Mutating a minibinder against a bacterial tetratricopeptide repeat-containing protein

The target is a tetratricopeptide repeat-containing protein from bacteria.

Target sequence: MIPQTQTTEKREFALKPLSKSGIDAALEKAEQYRLLNQPRLAESICLDILAVEPGHQKASVVLLLALTDQFGQSSAKTATQAKDIANSLSDEYDRLYYTGIIHERQGSASLNARTHGSDFDAYEWYTEAMEYYEKADAVNPNSKNEDPILRWNTCVRIISENHLRQRPLDDLLPALE

Starting binder sequence: SSTEEEDEIEKKRLIAMFNATDQQLKDAEDEAYKNGSSPELEGKIAGLKAEANYLREEAMKYL

Here is the predicted structure of the unmutated complex.
């Protein structure tokens, strides 16, 4: 028997396609993994669904949310990927609302970074989120869906409680004195 | 089946308990950052982390 350590071997594994009949159950599991703070597992399932049904709107939303759960972690590409997904959503309300969510959660990641200047970055992210929530609210003015207002109010409270402020112009220009 | 219904109820209960515990953990960590930590607060944080992990592991048995 020849020891495996004397022959270097790299094994590659292929992804297996999900059956279309299994999509609903898989999506439910992805949503539950998110609630258990397991966003990478939720992301993996949503990618399997989208590989079979690329236009699946609910899986796109769950994937987007799972990516936002990972902001502030080692992967730098999640914010760009989340924005691409939000822009691909078919409903105008969803495009605006979930773009707001992305900005709000980038704000939270900046706030939690707790480095010099990150509070100014957080203020900018939260105020951009608030603009998107206003636009989303305007899309369906007779709707009983209050989510954009709830998110706006949360952003207001976060800004107030953490004393977040706009970056002063002086920080962007060299000292004149 | 009643067993499937019982499992679904227990799963939802465990997920709800996990989310409540995880929120308490986030609140305690924020308090430590804003107001300074202490041995008592660090013990609370460690206990909340252990309980959140336990609840997550139990809930995942139903997934």

All structures and effects on binding described here are computed predictions, not laboratory measurements.

1. What does D22→Y/R56→N do to the starting binder? Prediction: The pair is predicted to strengthen binding and becomes the baseline. On the binder's first helix, D22 has no steady partner, whereas Y22 lies against target N37 and hydrogen-bonds to it. On the second helix, R56 rests on target Q38, while the shorter N56 hydrogen-bonds to Q38 and the backbone of target L36. These polar pairings may explain the gain, but neither mutation is tested alone here.

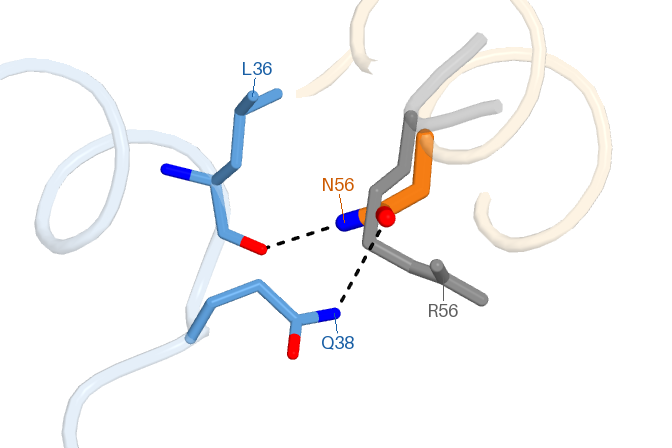
R56→N with target L36 and Q38, showing the old side chain in gray, the new in orange and target residues in blue. In every panel, a dashed line is a polar contact in that particular model; only those that persist from model to model count as bonds in the text.

2. How does K11→D/Y22→L compare with this baseline? Prediction: Binding is predicted to weaken greatly, so the baseline stays. Binder K11, on the first helix, lies along target Q32 and hydrogen-bonds to it, as binder Y22 does with target N37. The mutant cannot be placed reliably. Aspartate may be too short to reach Q32, and leucine's side chain cannot form hydrogen bonds, but their effects are not separated.

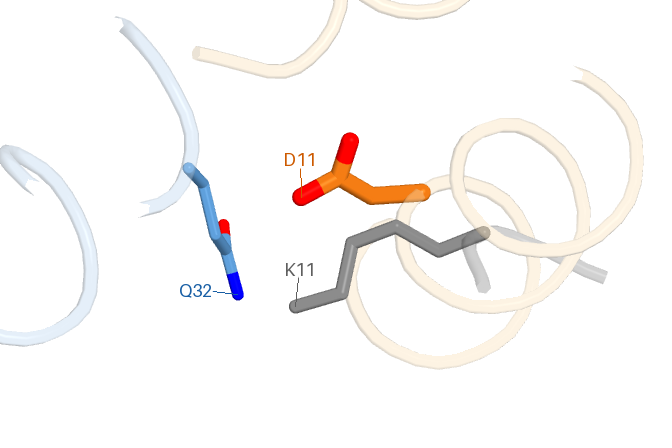
K11→D beside target Q32.

3. What follows from N19→R, on the first helix? Prediction: This mutation is predicted to strengthen binding greatly and joins the baseline. Asparagine only grazes target L35, while arginine settles against it. Its longer hydrocarbon stem probably covers the leucine while leaving the charged tip free for water or polar partners.

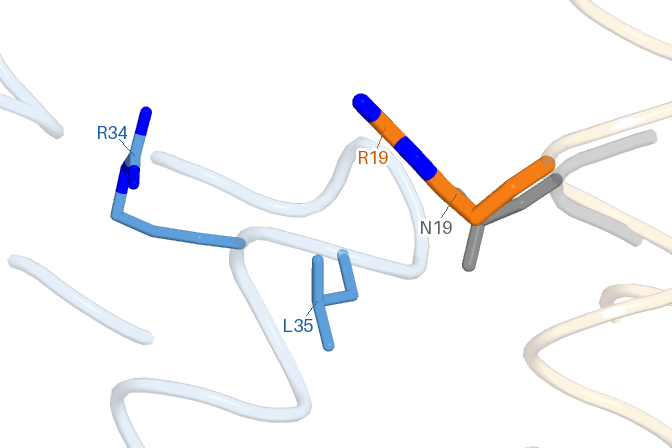
N19→R with target R34 and L35.

4. What is the effect of S2→N/N56→Q? Prediction: The pair is predicted to be tolerated, with little change, and is not adopted. Binder position 2, in a loop, has no lasting target contact in either form. Binder Q56 keeps the hydrogen bond to the target L36 backbone, suggesting that either length of amide can serve.

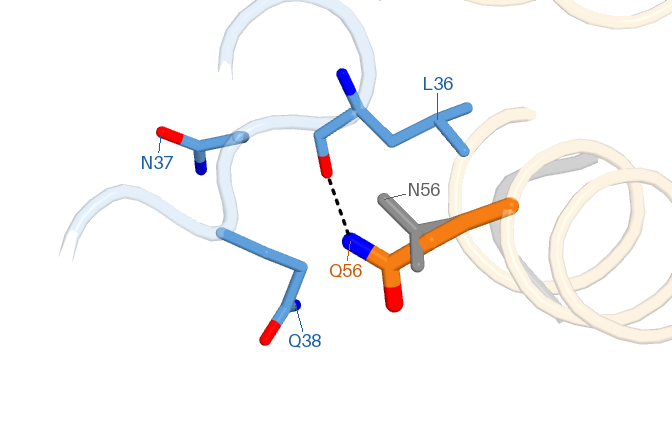
N56→Q near target L36, N37 and Q38.

5. How does F18→Y/M60→E fare? Prediction: Predicted binding is about the same, and the baseline stands. On the first helix, F18 touches target L35, L36 and N37; tyrosine gives up L35 but hydrogen-bonds to N37 and the L36 backbone. On the second helix, E60 keeps methionine's contact with target Y33 but trades L36 for a hydrogen bond to target Q38. Binder I15 also loses L36, so lost packing may offset the polar gains.

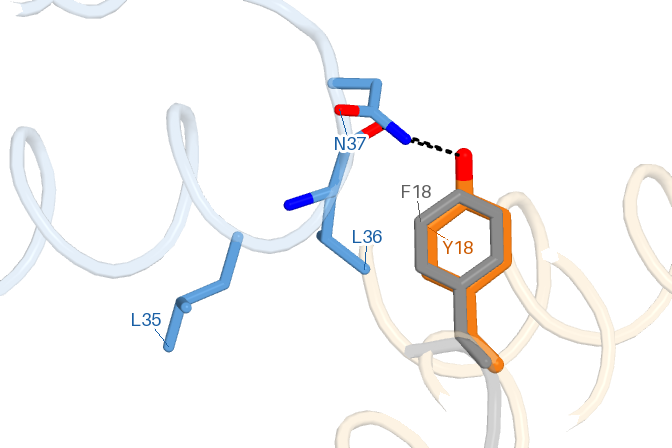
F18→Y with target L35, L36 and N37.

6. What happens with I15→Q, on the first helix? Prediction: It is predicted to be severely damaging and is discarded. Binder I15 nestles against target Q32, L35 and L36, whereas the mutant has no dependable bound arrangement. A polar amide is probably a poor substitute for branched hydrocarbon beside these leucines.

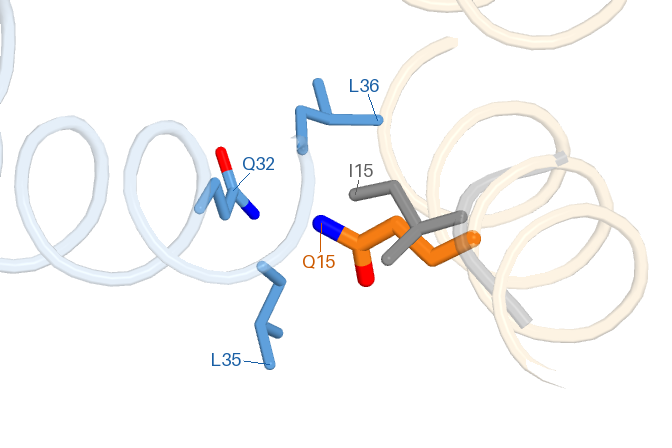
I15→Q overlaid on the baseline pose, with target Q32, L35 and L36.

7. What does A59→M/L63→S do? Prediction: The pair is predicted to weaken binding sharply and is dropped. In the baseline, A59 on the second helix sits against target L36, and the terminal L63 covers target Q32 and Y33. The mutant's placement is uncertain. Methionine could crowd a space suited to alanine, serine could remove useful nonpolar cover, or both.

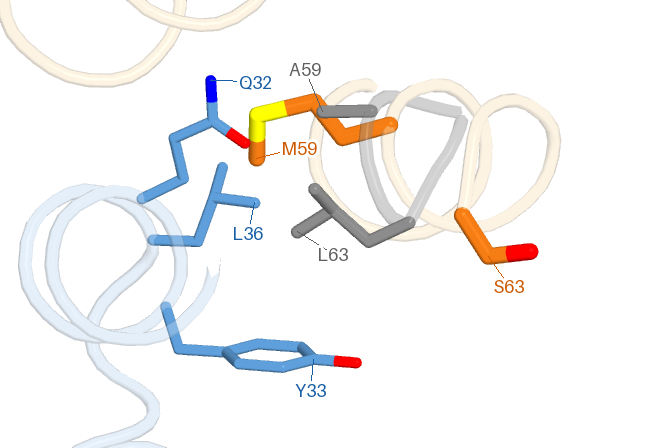
A59→M/L63→S superimposed on the baseline pose, with target Q32, Y33 and L36.

8. How does the binder respond to I15→N/Y33→N? Prediction: A large weakening of binding is predicted, leaving the baseline in place. Binder Y33, on the first helix, normally leans on target R114, away from the leucines beside binder I15. No trustworthy complex emerges for the mutant. Small polar side chains plausibly lose packing at both sites, though the sensitivity of position 15 might alone explain the result.

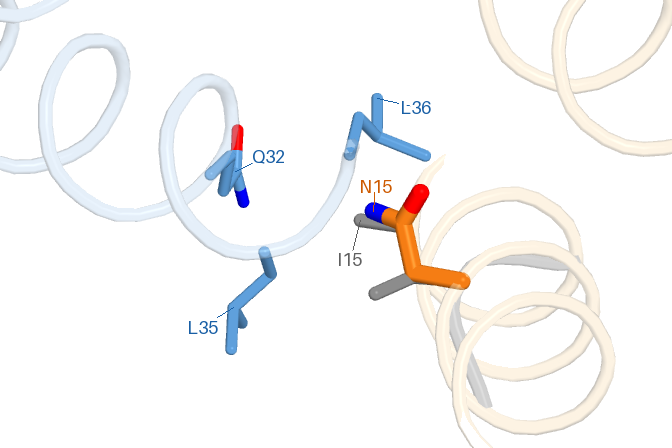
I15→N laid onto the baseline pose beside target Q32, L35 and L36.

9. What about I15→V/F18→W? Prediction: This mutant is predicted to be highly damaging and is set aside. Both original residues contact target L35 and L36, and the replacements yield no reliable pose. Valine may leave a gap, or tryptophan may be too bulky. Since both remain hydrophobic, shape appears to matter at this patch too.

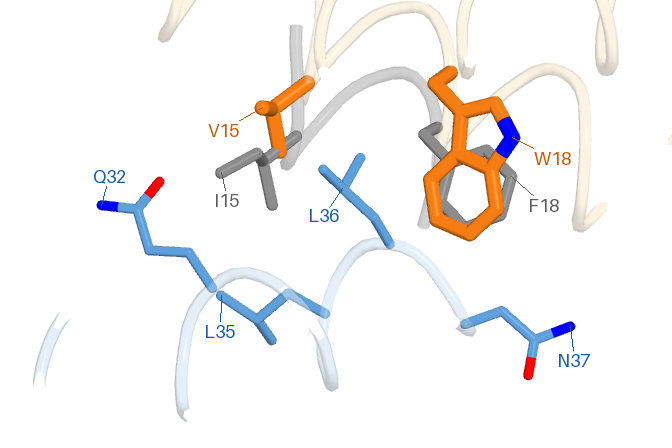
I15→V/F18→W with target Q32, L35, L36 and N37.

10. What does M60→Q do by itself? Prediction: It is predicted to weaken binding, so methionine stays. Binder M60 touches target Y33 and L36, while glutamine keeps only Y33. Binder N56 gains contact with L36, apparently without making up the difference. The likely cost is giving up nonpolar contact with no new hydrogen bond in return.

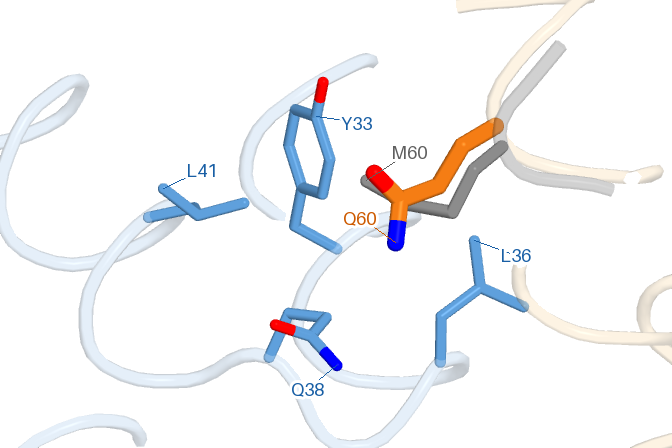
M60→Q among target Y33, L36, Q38 and L41.

11. How does F18→D compare with the baseline? Prediction: The mutation is predicted to be damaging and is not kept. The binder's phenyl ring spans target L35, L36 and N37, but aspartate reaches only L36. It covers less surface and puts a charge beside a leucine, both probably unfavorable.

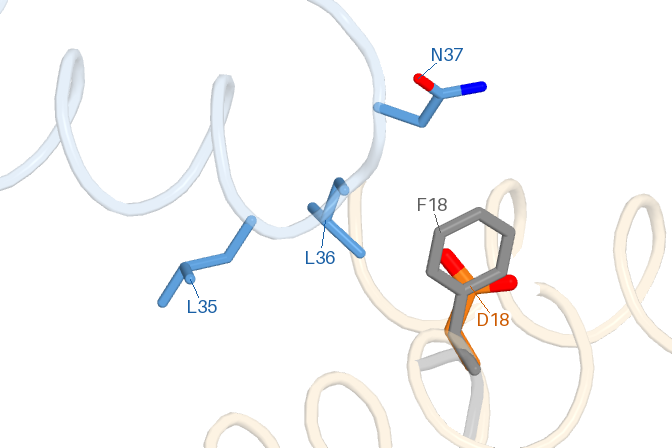
F18→D beside target L35, L36 and N37.

12. What results from Y22→M? Prediction: Binding is predicted to be essentially unchanged, and Y22 remains. In this baseline the tyrosine only brushes target N37, as does methionine, while binder R19 gains a hydrogen bond to N37 in the mutant. An aromatic ring therefore seems dispensable at binder position 22 in this setting.

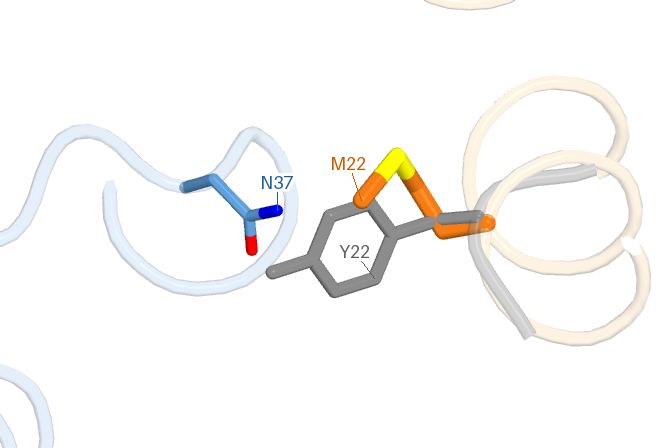
Y22→M next to target N37.

13. What if N56→R restores the starting residue? Prediction: The reversal is predicted to be tolerated without benefit, so N56 stays. Arginine exchanges the hydrogen bond to the target L36 backbone for contact with target Q38, and binder M60 loses touch with L36. That hydrogen bond appears inessential here, which cautions against crediting the first mutant's gain to N56 alone.

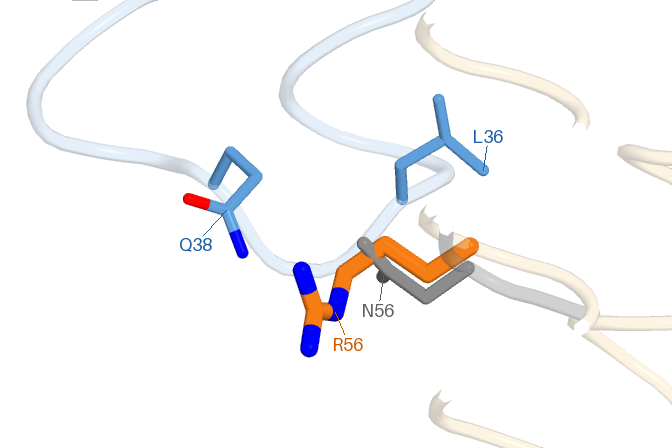
N56→R with target L36 and Q38.

14. What is the outcome of A59→S/L63→M? Prediction: Together they are predicted to weaken binding greatly, and neither is kept. With no credible pose for the mutant, only the old contacts offer clues. Serine would bring a hydroxyl against target L36, while flexible methionine may fit target Q32 and Y33 less snugly than branched leucine.

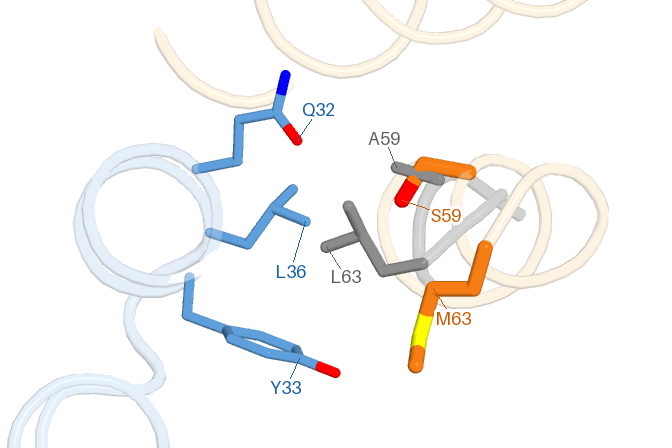
A59→S/L63→M overlaid on the baseline pose, with target Q32, Y33 and L36.

15. How does Y33→Q/L63→K affect the binder? Prediction: The pair is predicted to be very damaging, and the baseline holds. The mutant's position on the target is unresolved. Glutamine removes the binder's ring from target R114, and lysine introduces a charge where leucine meets target Q32 and Y33. Either change could be responsible.

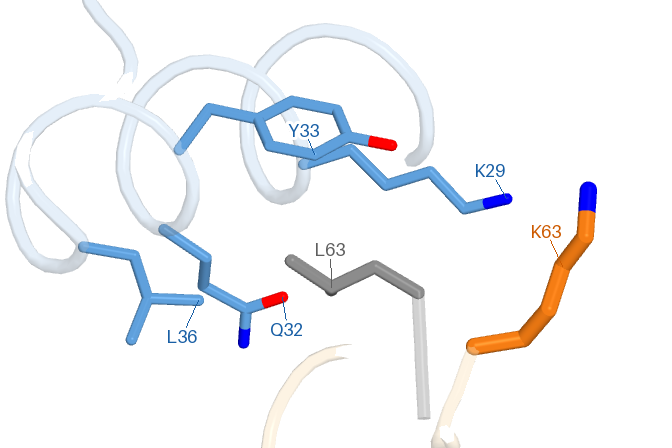
L63→K laid onto the baseline pose near target K29, Q32, Y33 and L36.

16. What comes of I15→Y/N56→H? Prediction: Binding is predicted to weaken drastically, so the mutant is discarded. Its contacts cannot be assigned with confidence. Tyrosine may overfill the space among target Q32, L35 and L36, and histidine may disturb the hydrogen bond to the L36 backbone. Binder position 15 is the likelier cause, since 56 accepts glutamine and arginine, but histidine is untested alone.

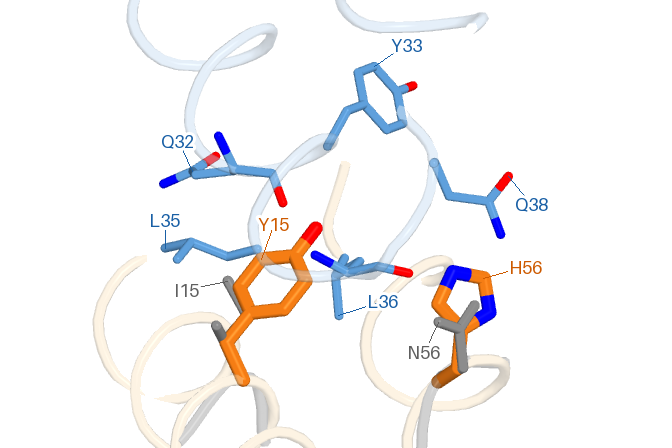
I15→Y/N56→H on the baseline pose, with target Q32, Y33, L35, L36 and Q38.

17. How does F18→Y/M60→T fare? Prediction: The pair is predicted to be advantageous and becomes the baseline. Binder Y18 loses target L35 but stays against L36 and N37, adding a hydrogen bond to N37. Binder T60 swaps contact with target Y33 and L36 for a hydrogen bond to Q38, and binder N56 now rests against L36. Because F18→Y/M60→E is neutral, threonine seems to suit this setting better than glutamate, perhaps by being compact and uncharged.

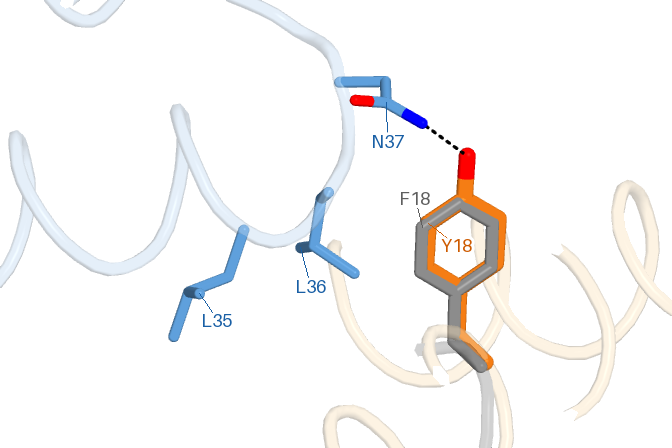
F18→Y alongside target L35, L36 and N37.

18. What does Y22→N/T60→M do to this baseline? Prediction: It is predicted to weaken binding and is not adopted. Binder N22 loses tyrosine's contact with target N37, and binder Y18 loses its hydrogen bond there. Binder M60 touches target Y33, L36 and Q38 but lacks threonine's hydrogen bond. The added packing apparently cannot repay the losses around N37 and Q38, though each mutation's share is unknown.

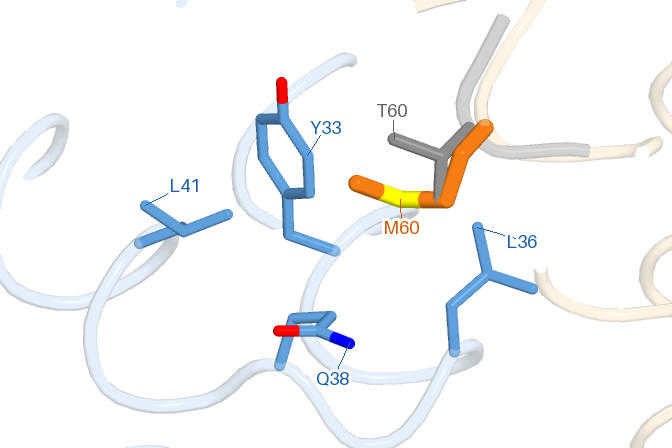
T60→M among target Y33, L36, Q38 and L41.

The best design is mutant 17, which carries F18→Y/N19→R/D22→Y/R56→N/M60→T. It is predicted to bind far better than the start, with a confidently modelled interface.

Final binder sequence: SSTEEEDEIEKKRLIAMYRATYQQLKDAEDEAYKNGSSPELEGKIAGLKAEANYLNEEATKYL

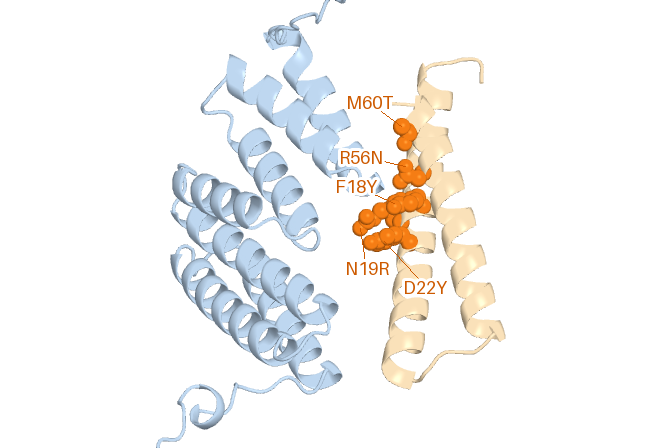
The final complex, with the target pale blue, the binder pale orange and side chains that differ from the start as orange spheres.

The predictions favor closely fitted nonpolar cover over target Q32, Y33, L35 and L36. On the binder, that means isoleucine at 15, phenylalanine or tyrosine at 18 and, judging only from paired mutations, small alanine at 59 and leucine at 63. Arginine at 19 gives the clearest single gain; in the final model it lies against target L35 and hydrogen-bonds to that residue's backbone and to N37.

Beside this patch, they favor neutral hydrogen-bonding partners for target N37 and Q38, especially binder Y18 together with T60. Binder position 56 tolerates asparagine, glutamine or arginine, and 22 accepts tyrosine or methionine. Binder K11 meets target Q32, while binder D30 and Y33 meet target R114 through a salt bridge and packing, although none is tested alone. The predictions disfavor replacing I15, placing aspartate at 18, introducing glutamine alone at 60, and the tested pairs that disturb binder K11, Y33, A59 or L63.